# Binder Substitutions Against a Cupin Type-2 Protein: Problems and Solutions

The target is a cupin type-2 domain-containing protein from an unclassified Candidatus Tectomicrobia bacterium.

Target sequence: MSGEGRPEGGRALAVNLGEMVRFVPGGISSRTVFKDERGQAILFCLAPGEDLLEHTAAHPAAVHILEGSGTFEMEGEVHPAAPGALFHLPARLPHAVRAEPGGKGLVFLLTMFFLPK
Starting design: QELGKFRITIYSKGYYILEVTFLDDGKYVEITVYFSFSPSKDTRSYLYIDENDNEYLLILILEEKDGKYILDIDVYKLNQ

Modelled complex:
Amino acid sequence: MSGEGRPEGGRALAVNLGEMVRFVPGGISSRTVFKDERGQAILFCLAPGEDLLEHTAAHPAAVHILEGSGTFEMEGEVHPAAPGALFHLPARLPHAVRAEPGGKGLVFLLTMFFLPK
Amino acid sequence: QELGKFRITIYSKGYYILEVTFLDDGKYVEITVYFSFSPSKDTRSYLYIDENDNEYLLILILEEKDGKYILDIDVYKLNQ
Repeated sequence: MSGEGRPEGGRALAVNLGEMVRFVPGGISSRTVFKDERGQAILFCLAPGEDLLEHTAAHPAAVHILEGSGTFEMEGEVHPAAPGALFHLPARLPHAVRAEPGGKGLVFLLTMFFLPK
Repeated sequence: QELGKFRITIYSKGYYILEVTFLDDGKYVEITVYFSFSPSKDTRSYLYIDENDNEYLLILILEEKDGKYILDIDVYKLNQ
């Protein structure tokens, strides 16, 4: 392996997302997993009953549910948020995510694709 | 360690994207905070962990006063 010629946009990364889970009581945590000029990946942990209600993002995103349970709402429909679920969000599409009250919280990876200016 | 305090006047409860900037050891840190307030929740904790595992806790407190909302944001560094 020559080692020169690193790809633009950051460093190679291998992590176990489950080992990065961190909850704050009564709140939300976010951890930047990687970020470069093309996009970023953020691990979100919502304590039980916490939410990110009806919001948009400036960039398209994919949301992968990793642990826990809750709901994901978009386009007037409520979808189960359970491990294995994937949601694709065009830029500026309103959505809401809720961790089930009384459960174990909700863990998801948000991958954002930065739009060119 | 407390790194900063911020106060913002807002006119409705709802969803917000805030960019919070403060100094940590002489360097500027900017955090994008995604949050919402519900009618029954005036205090929220937000823990941000960066790529270097620096941990910043934000305590957001919303107070209603004179038909407006005052959002106070306290920023603490947890590790180090």

Nothing here is measured in a laboratory: the structures are computed, and each effect is called from how a structure prediction model rates the interface.

## Strand 2 and the loop near E50

Problem: The starting design is the first template, the version each substitution is compared with. In this step, binder Y15 on strand 2 rests against target E54 and H55, while binder K41, in a loop, forms a salt bridge with target E50. Is it true that Y15W together with K41Q would leave predicted binding to the target unaffected?

Solution: No, predicted binding drops. W15 now leans on target L53 instead, and Q41 has only a slight contact with E50. Glutamine carries no charge, so losing the salt bridge may contribute, but the pair cannot be separated. The template stays as it is.

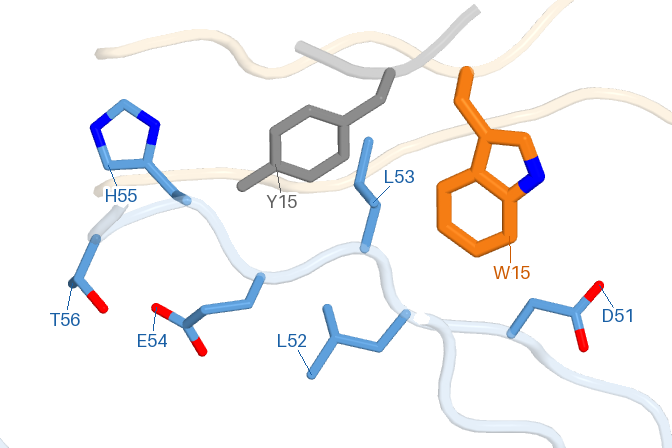
Close-up of Y15W near target L53, E54 and H55, with the old side chain in gray, the new one in orange and the target's residues in blue. These views use one predicted model apiece and draw its polar contacts as dashes; only those that persist from model to model count as bonds in the text.

## The stretch from R22 to K35

Problem: Binder E51, in a loop, touches target T32 and hydrogen-bonds to the backbone of target K35. Binder E55, on strand 5, forms a salt bridge with target R22. Would the E51I, E55F variant be predicted to bind the target less well than the template?

Solution: Yes, far less well. The model does not settle on a reliable placement for this variant, so its new contacts cannot be read. Both substitutions swap an acid for a greasy side chain next to basic target residues, which plausibly hurts. The template is kept.

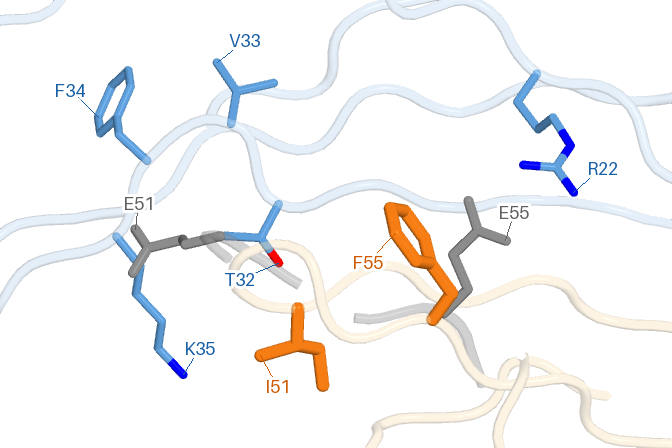
Close-up of E51I and E55F, laid onto the earlier design's pose, near target R22, T32 and K35.

Problem: Binder L47, on strand 4, sits against target R22, V24 and S29, and its backbone hydrogen-bonds with I28 and S30. Binder D53, on strand 5, forms a salt bridge with target R31. Is predicted binding to the target enhanced by the L47Q, D53Q variant?

Solution: No, it is strongly diminished. Q47 keeps its backbone bonds and adds a hydrogen bond to S29, but no longer touches R22. Q53 holds R31 by a hydrogen bond alone. A likely reason is that neutral glutamine replaces a charged partner for R31 and a greasy side chain at 47, though the two shares are unknown. The template is unchanged.

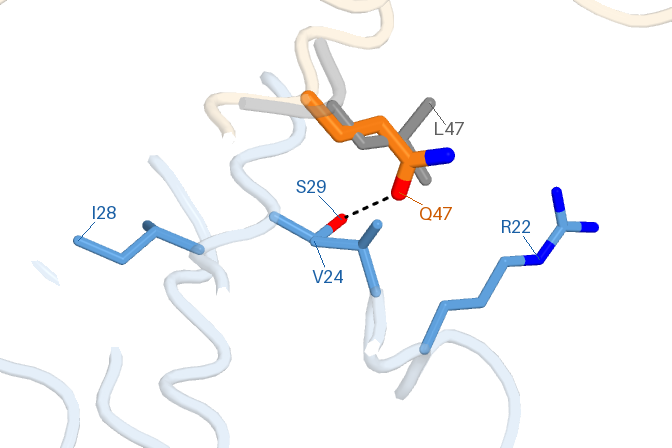
Close-up of L47Q near target R22, V24, I28 and S29.

Problem: Binder S45, on strand 4, touches target V24 and pairs backbone to backbone with I28. E55 still has its salt bridge with target R22. Label the S45T, E55V variant as a gain, loss or neutral with respect to predicted binding.

Solution: Neutral. T45 keeps both of the serine's contacts, as its similar size and polarity would suggest. V55 still touches R22, but without the salt bridge. Either that charge pair matters little here or the other substitution offsets its loss. The template is not replaced.

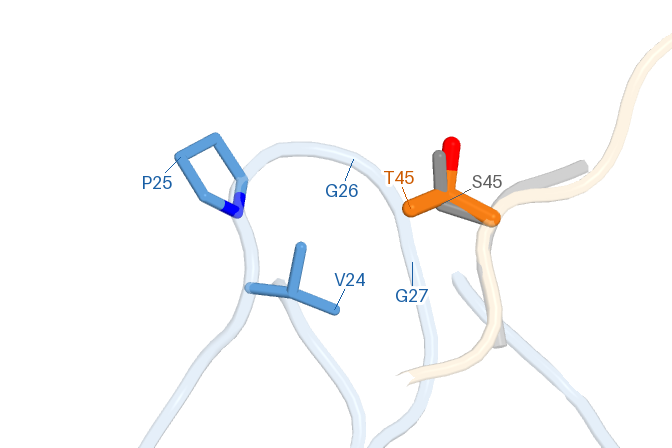
Close-up of S45T near target V24, P25, G26 and G27.

## The middle of strand 4

Problem: Binder R44, in a loop, forms salt bridges with target E50 and D51 and hydrogen-bonds to the backbone of D51. L47 has the contacts already described. State how R44K with L47F alters the predicted interaction between the binder and the target.

Solution: The predicted interaction is diminished. K44 keeps only the salt bridge with E50, while F47 makes the same contacts as leucine did. Y15 and Y34 also gain contacts, with target L52 and I42. The lost hold on D51 is a reasonable suspect, but phenylalanine's extra bulk cannot be excluded. The template remains.

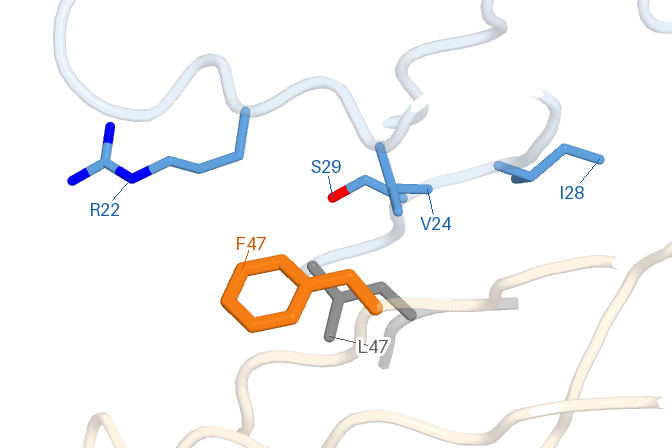
Close-up of L47F, from the variant that also carries R44K, near target R22, V24, I28 and S29.

Problem: Binder F35, on strand 3, has no lasting contact with the target; L47 is as before. Explain how F35Y with L47F changes predicted binding to the target.

Solution: It erodes predicted binding. Y35 also stays clear of the target, and F47 again reproduces the leucine's contacts. Elsewhere, R44 loses its hydrogen bond to the backbone of D51, and I49 no longer touches R22. The larger ring at 47 may disturb its neighbors, but F35Y is not ruled out. The template holds.

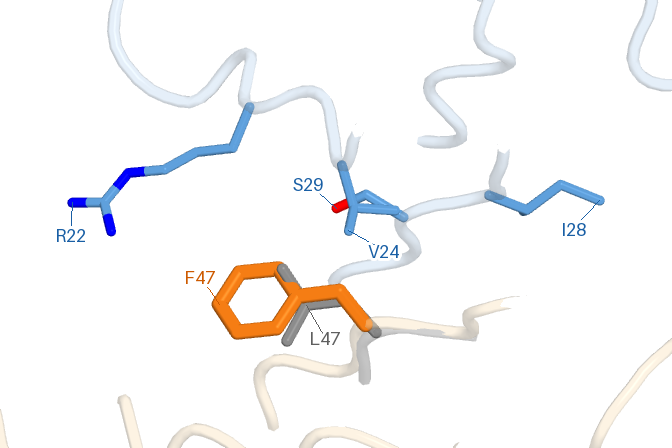
Close-up of L47F, from the variant that also carries F35Y, near target R22, V24, I28 and S29.

Problem: Here L47 changes alone, from a template in which it touches target R22, V24 and S29. Is it true that L47Y would leave predicted binding to the target unaffected?

Solution: No, predicted binding drops sharply. Y47 keeps V24, S29 and the backbone bonds but loses R22, and I49 loses R22 too. Tyrosine is larger and more polar than leucine, which probably suits this spot poorly. With no partner substitution, the effect belongs to position 47. The template is retained.

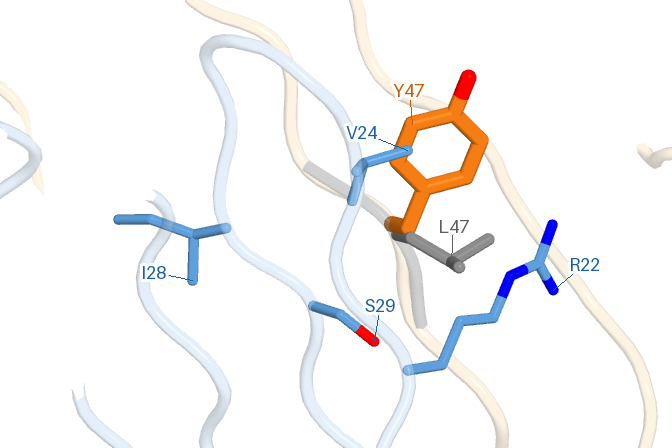
Close-up of L47Y near target R22, V24, I28 and S29.

Problem: S45 touches target V24 and pairs with the backbone of I28; E51 touches T32 and hydrogen-bonds to the backbone of K35. Would the S45N, E51Y variant be predicted to bind the target less well than the template?

Solution: Yes, far less well. The model gives no trustworthy placement, so there are no new contacts to interpret. Tyrosine lacks glutamate's negative charge, which may matter near K35, yet asparagine at 45 could be equally responsible. The template does not change.

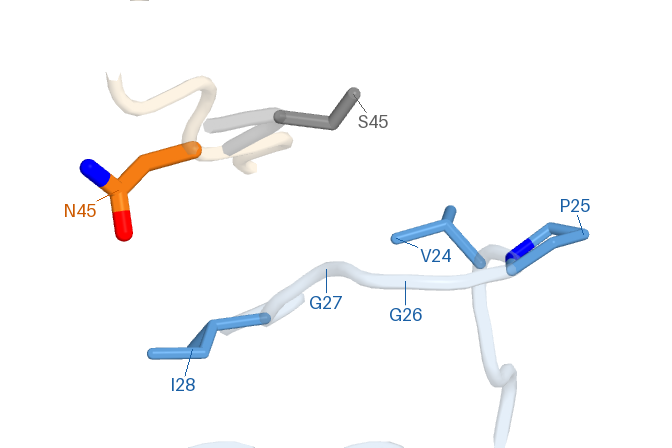
Close-up of S45N near target V24, P25, G26, G27 and I28.

Problem: Binder I49, on strand 4, lies against target R22 and R31, and its backbone bonds with S30 and T32. Is predicted binding to the target enhanced by the I49W variant?

Solution: No, it is diminished. W49 reaches target M20 as well as R22 and R31, and Y34 and Y48 pick up contacts with I42 and R31. In exchange, L47 loses R22 and D53 loses its salt bridge with R31. Tryptophan's size probably displaces these neighbors. The template stands.

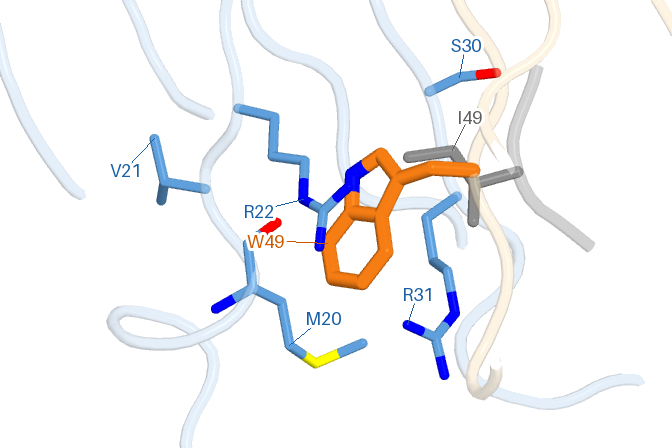
Close-up of I49W near target M20, R22 and R31.

Problem: L47 again changes alone, this time to a basic residue. Label L47R as a gain, loss or neutral with respect to predicted binding.

Solution: Loss, and a large one. R47 retains leucine's contacts but brings a positive charge close to target R22, and this repulsion is the likely reason. E55 loses its salt bridge with R22, I49 loses its contact there, and R44 loses the backbone of D51. The template is left alone.

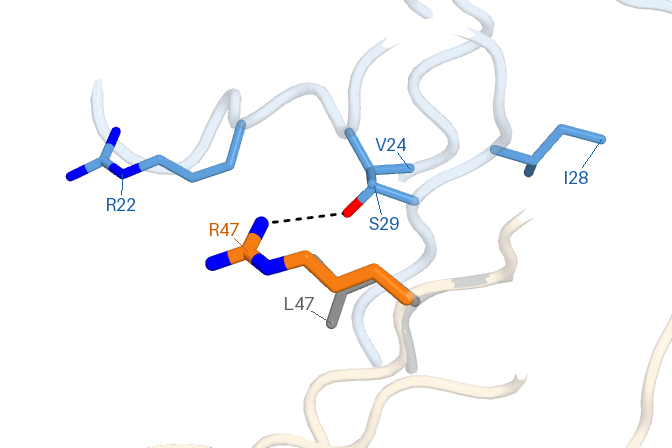
Close-up of L47R near target R22, V24, I28 and S29.

## Around S30 and T32

Problem: Binder Y48, on strand 4, has only a faint contact with target S30 and T32. Binder Y28, on strand 3, has no lasting target contact. State how Y28E with Y48H alters the predicted interaction between the binder and the target.

Solution: The predicted interaction is enhanced. H48 hydrogen-bonds to S30, through both its side chain and its backbone, and E51 gains a contact with target F34. E28 stays away from the target. Histidine's polarity plausibly suits S30, though Y28E may share the credit. Both substitutions are carried forward in a new template.

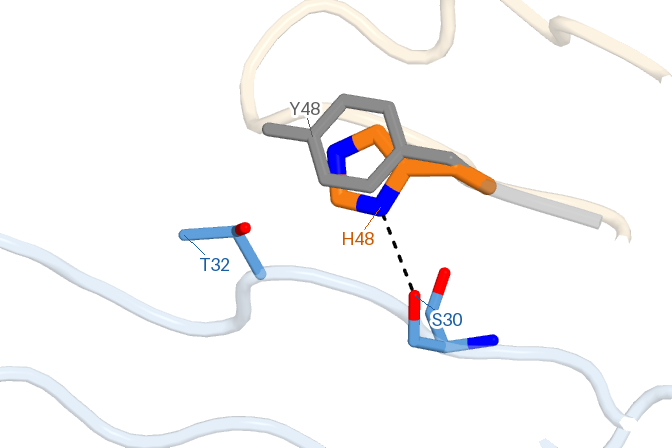
Close-up of Y48H near target S30 and T32.

Problem: In this template, I49 touches target R22 and R31 and pairs with the backbone of S30 and T32. E51 touches T32 and F34 and hydrogen-bonds to the backbone of K35. Explain how I49V with E51R changes predicted binding to the target.

Solution: It erodes predicted binding. V49 keeps R31 and the S30 backbone bond but loses R22 and T32. R51 has only a weak contact with T32, and H48 loses its bond to the backbone of S30. Placing arginine near basic K35 is a likely fault, though the smaller valine may also cost something. The template with E28 and H48 stays.

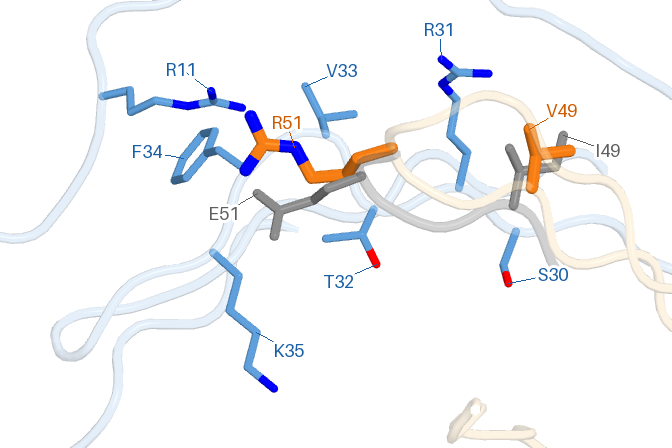
Close-up of E51R and I49V near target S30, R31, T32, F34 and K35.

## The L52 to H55 edge and beyond

Problem: In the current template, binder Y15 leans on target L53. Is it true that Y15F would leave predicted binding to the target unaffected?

Solution: No, predicted binding rises. F15 now touches L52 and H55, S36 gains a hydrogen bond to the backbone of L53, and Y34 trades L52 for I42. Losing the tyrosine's polar hydroxyl probably suits a spot beside leucines. Since Y15F is the only substitution, the gain is its own, and it joins the template.

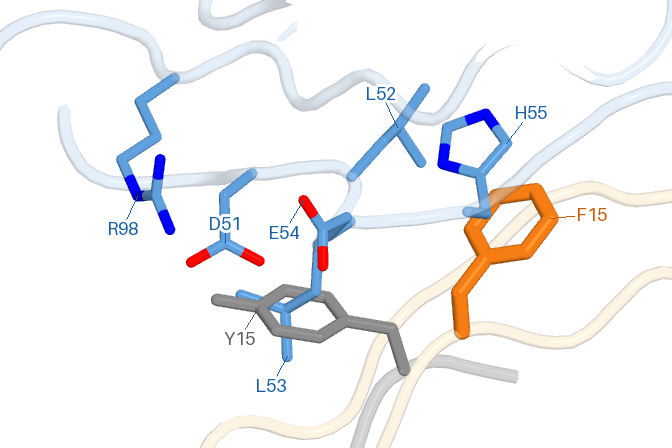
Close-up of Y15F near target L52, L53 and H55.

Problem: Binder F6, on strand 1, and I59, on strand 5, have no lasting contact with the target. Would the F6K, I59D variant be predicted to bind the target less well than the template?

Solution: No, it is predicted to bind better. K6 and D59 do not touch the target either. Elsewhere, F15 and S38 gain contact with L53 and K41 with E50, while R44 loses its salt bridge with E50. The contacts do not show how such remote changes help. Both enter the template.

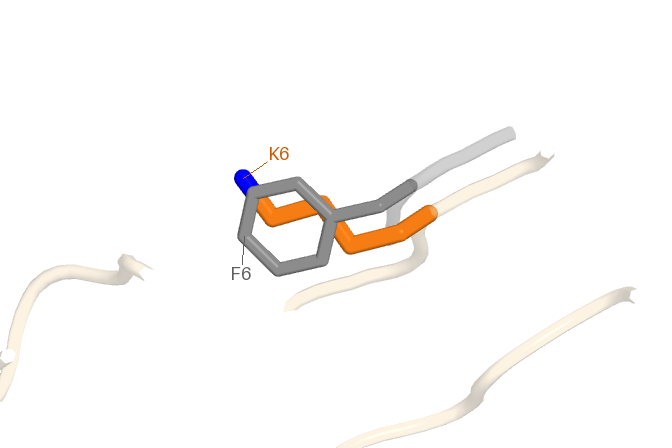
Close-up of F6K, with no target residue close enough to be drawn.

## The S40 to R44 loop and strand 5

Problem: R44 now meets the target through a backbone-to-backbone hydrogen bond with G26. Q1, on strand 1, has no lasting target contact. Is predicted binding to the target enhanced by the Q1D, R44A variant?

Solution: No, it is diminished. A44 loses the G26 bond, and D1 stays remote. S38 loses L53, K41 loses its packing against E50, and T43 loses its hydrogen bond to E50. Alanine's small, uncharged side chain may support this loop less well, but Q1D is not excluded. The template persists.

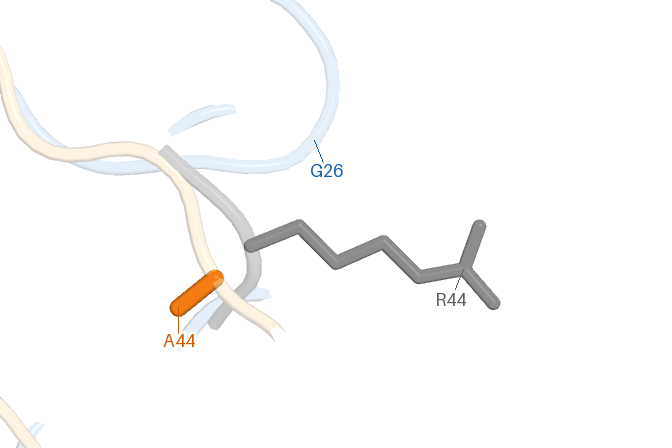
Close-up of R44A near target G26.

Problem: Binder S40, in the loop, and I61, on strand 5, have no lasting target contact. Label the S40D, I61V variant as a gain, loss or neutral with respect to predicted binding.

Solution: Loss. Neither new residue meets the target. R44 regains a salt bridge with E50, but S38 loses L53, and K41 and T43 lose the same E50 contacts as in the previous step. Why these substitutions have that effect is not evident. The template is kept.

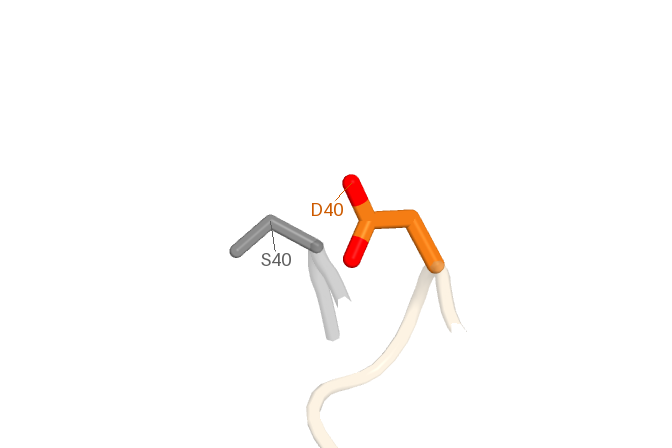
Close-up of S40D, with the old binder laid onto the new pose and no target residue close enough to be drawn.

Problem: Binder L60, on strand 5, has no lasting target contact. State how L60M alters the predicted interaction between the binder and the target.

Solution: The predicted interaction is diminished. M60 is still remote, yet the contact changes match those of S40D with I61V: R44 regains E50, while S38, K41 and T43 lose contacts. The substitution acts alone, so the loss is its own, but the contacts do not reveal the route. The template is final.

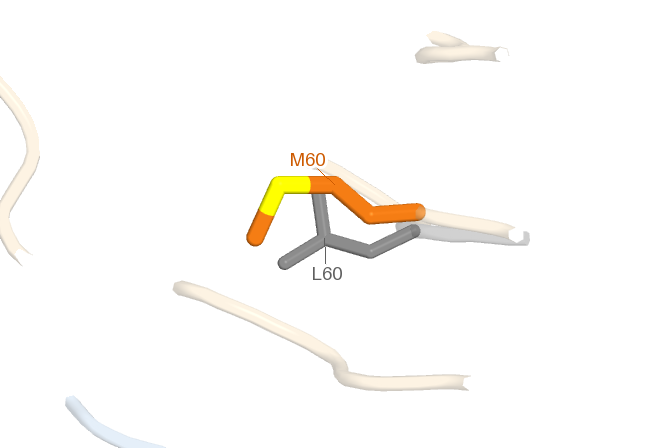
Close-up of L60M, with no target residue close enough to be drawn.

The best design overall carries F6K, Y15F, Y28E, Y48H and I59D, and its predicted binding is far better than that of the starting design.

Final design: QELGKKRITIYSKGFYILEVTFLDDGKEVEITVYFSFSPSKDTRSYLHIDENDNEYLLDLILEEKDGKYILDIDVYKLNQ

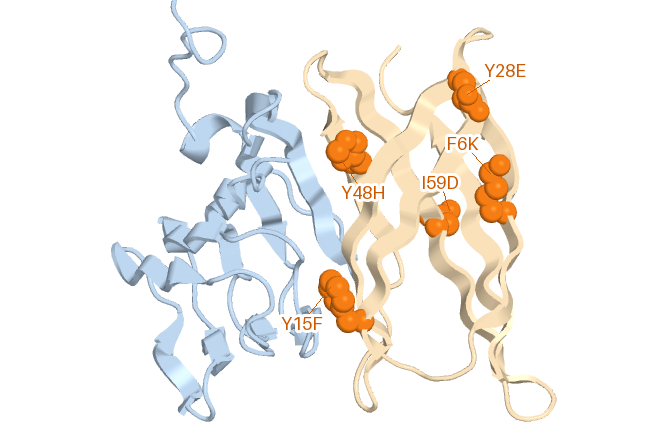
The whole final complex, with the target in pale blue, the binder in pale orange and the side chains that differ from the start as orange spheres.

## What this target wants from a binder

The predictions favor a strand 4 that keeps its backbone bonds to target I28, S30 and T32 and carries well-fitted side chains. Position 47 wants leucine: tyrosine and arginine each lose heavily on their own, and glutamine and phenylalanine appear only in losing pairs. Position 49 favors isoleucine, since tryptophan alone is worse and valine is worse alongside E51R. Position 45 seems to accept a small serine or threonine, and histidine at 48 looks useful beside S30, although it arrived with Y28E.

Near the target's basic R22, R31 and K35, acids are the sensible choice. Every replacement of E51 loses, though always with a partner. D53 pairs with R31, but its only substitution came with L47Q. E55 pairs with R22 and may be more forgiving, as E55V with S45T is neutral. Added positive charge is best avoided here.

At the other end, position 15 favors phenylalanine beside L52, L53 and H55. Basic K41 suits acidic E50, and R44 is best kept, though both were tested only in pairs. Finally, residues far from the target still count: F6K with I59D helps and L60M hurts, for reasons the contacts leave open.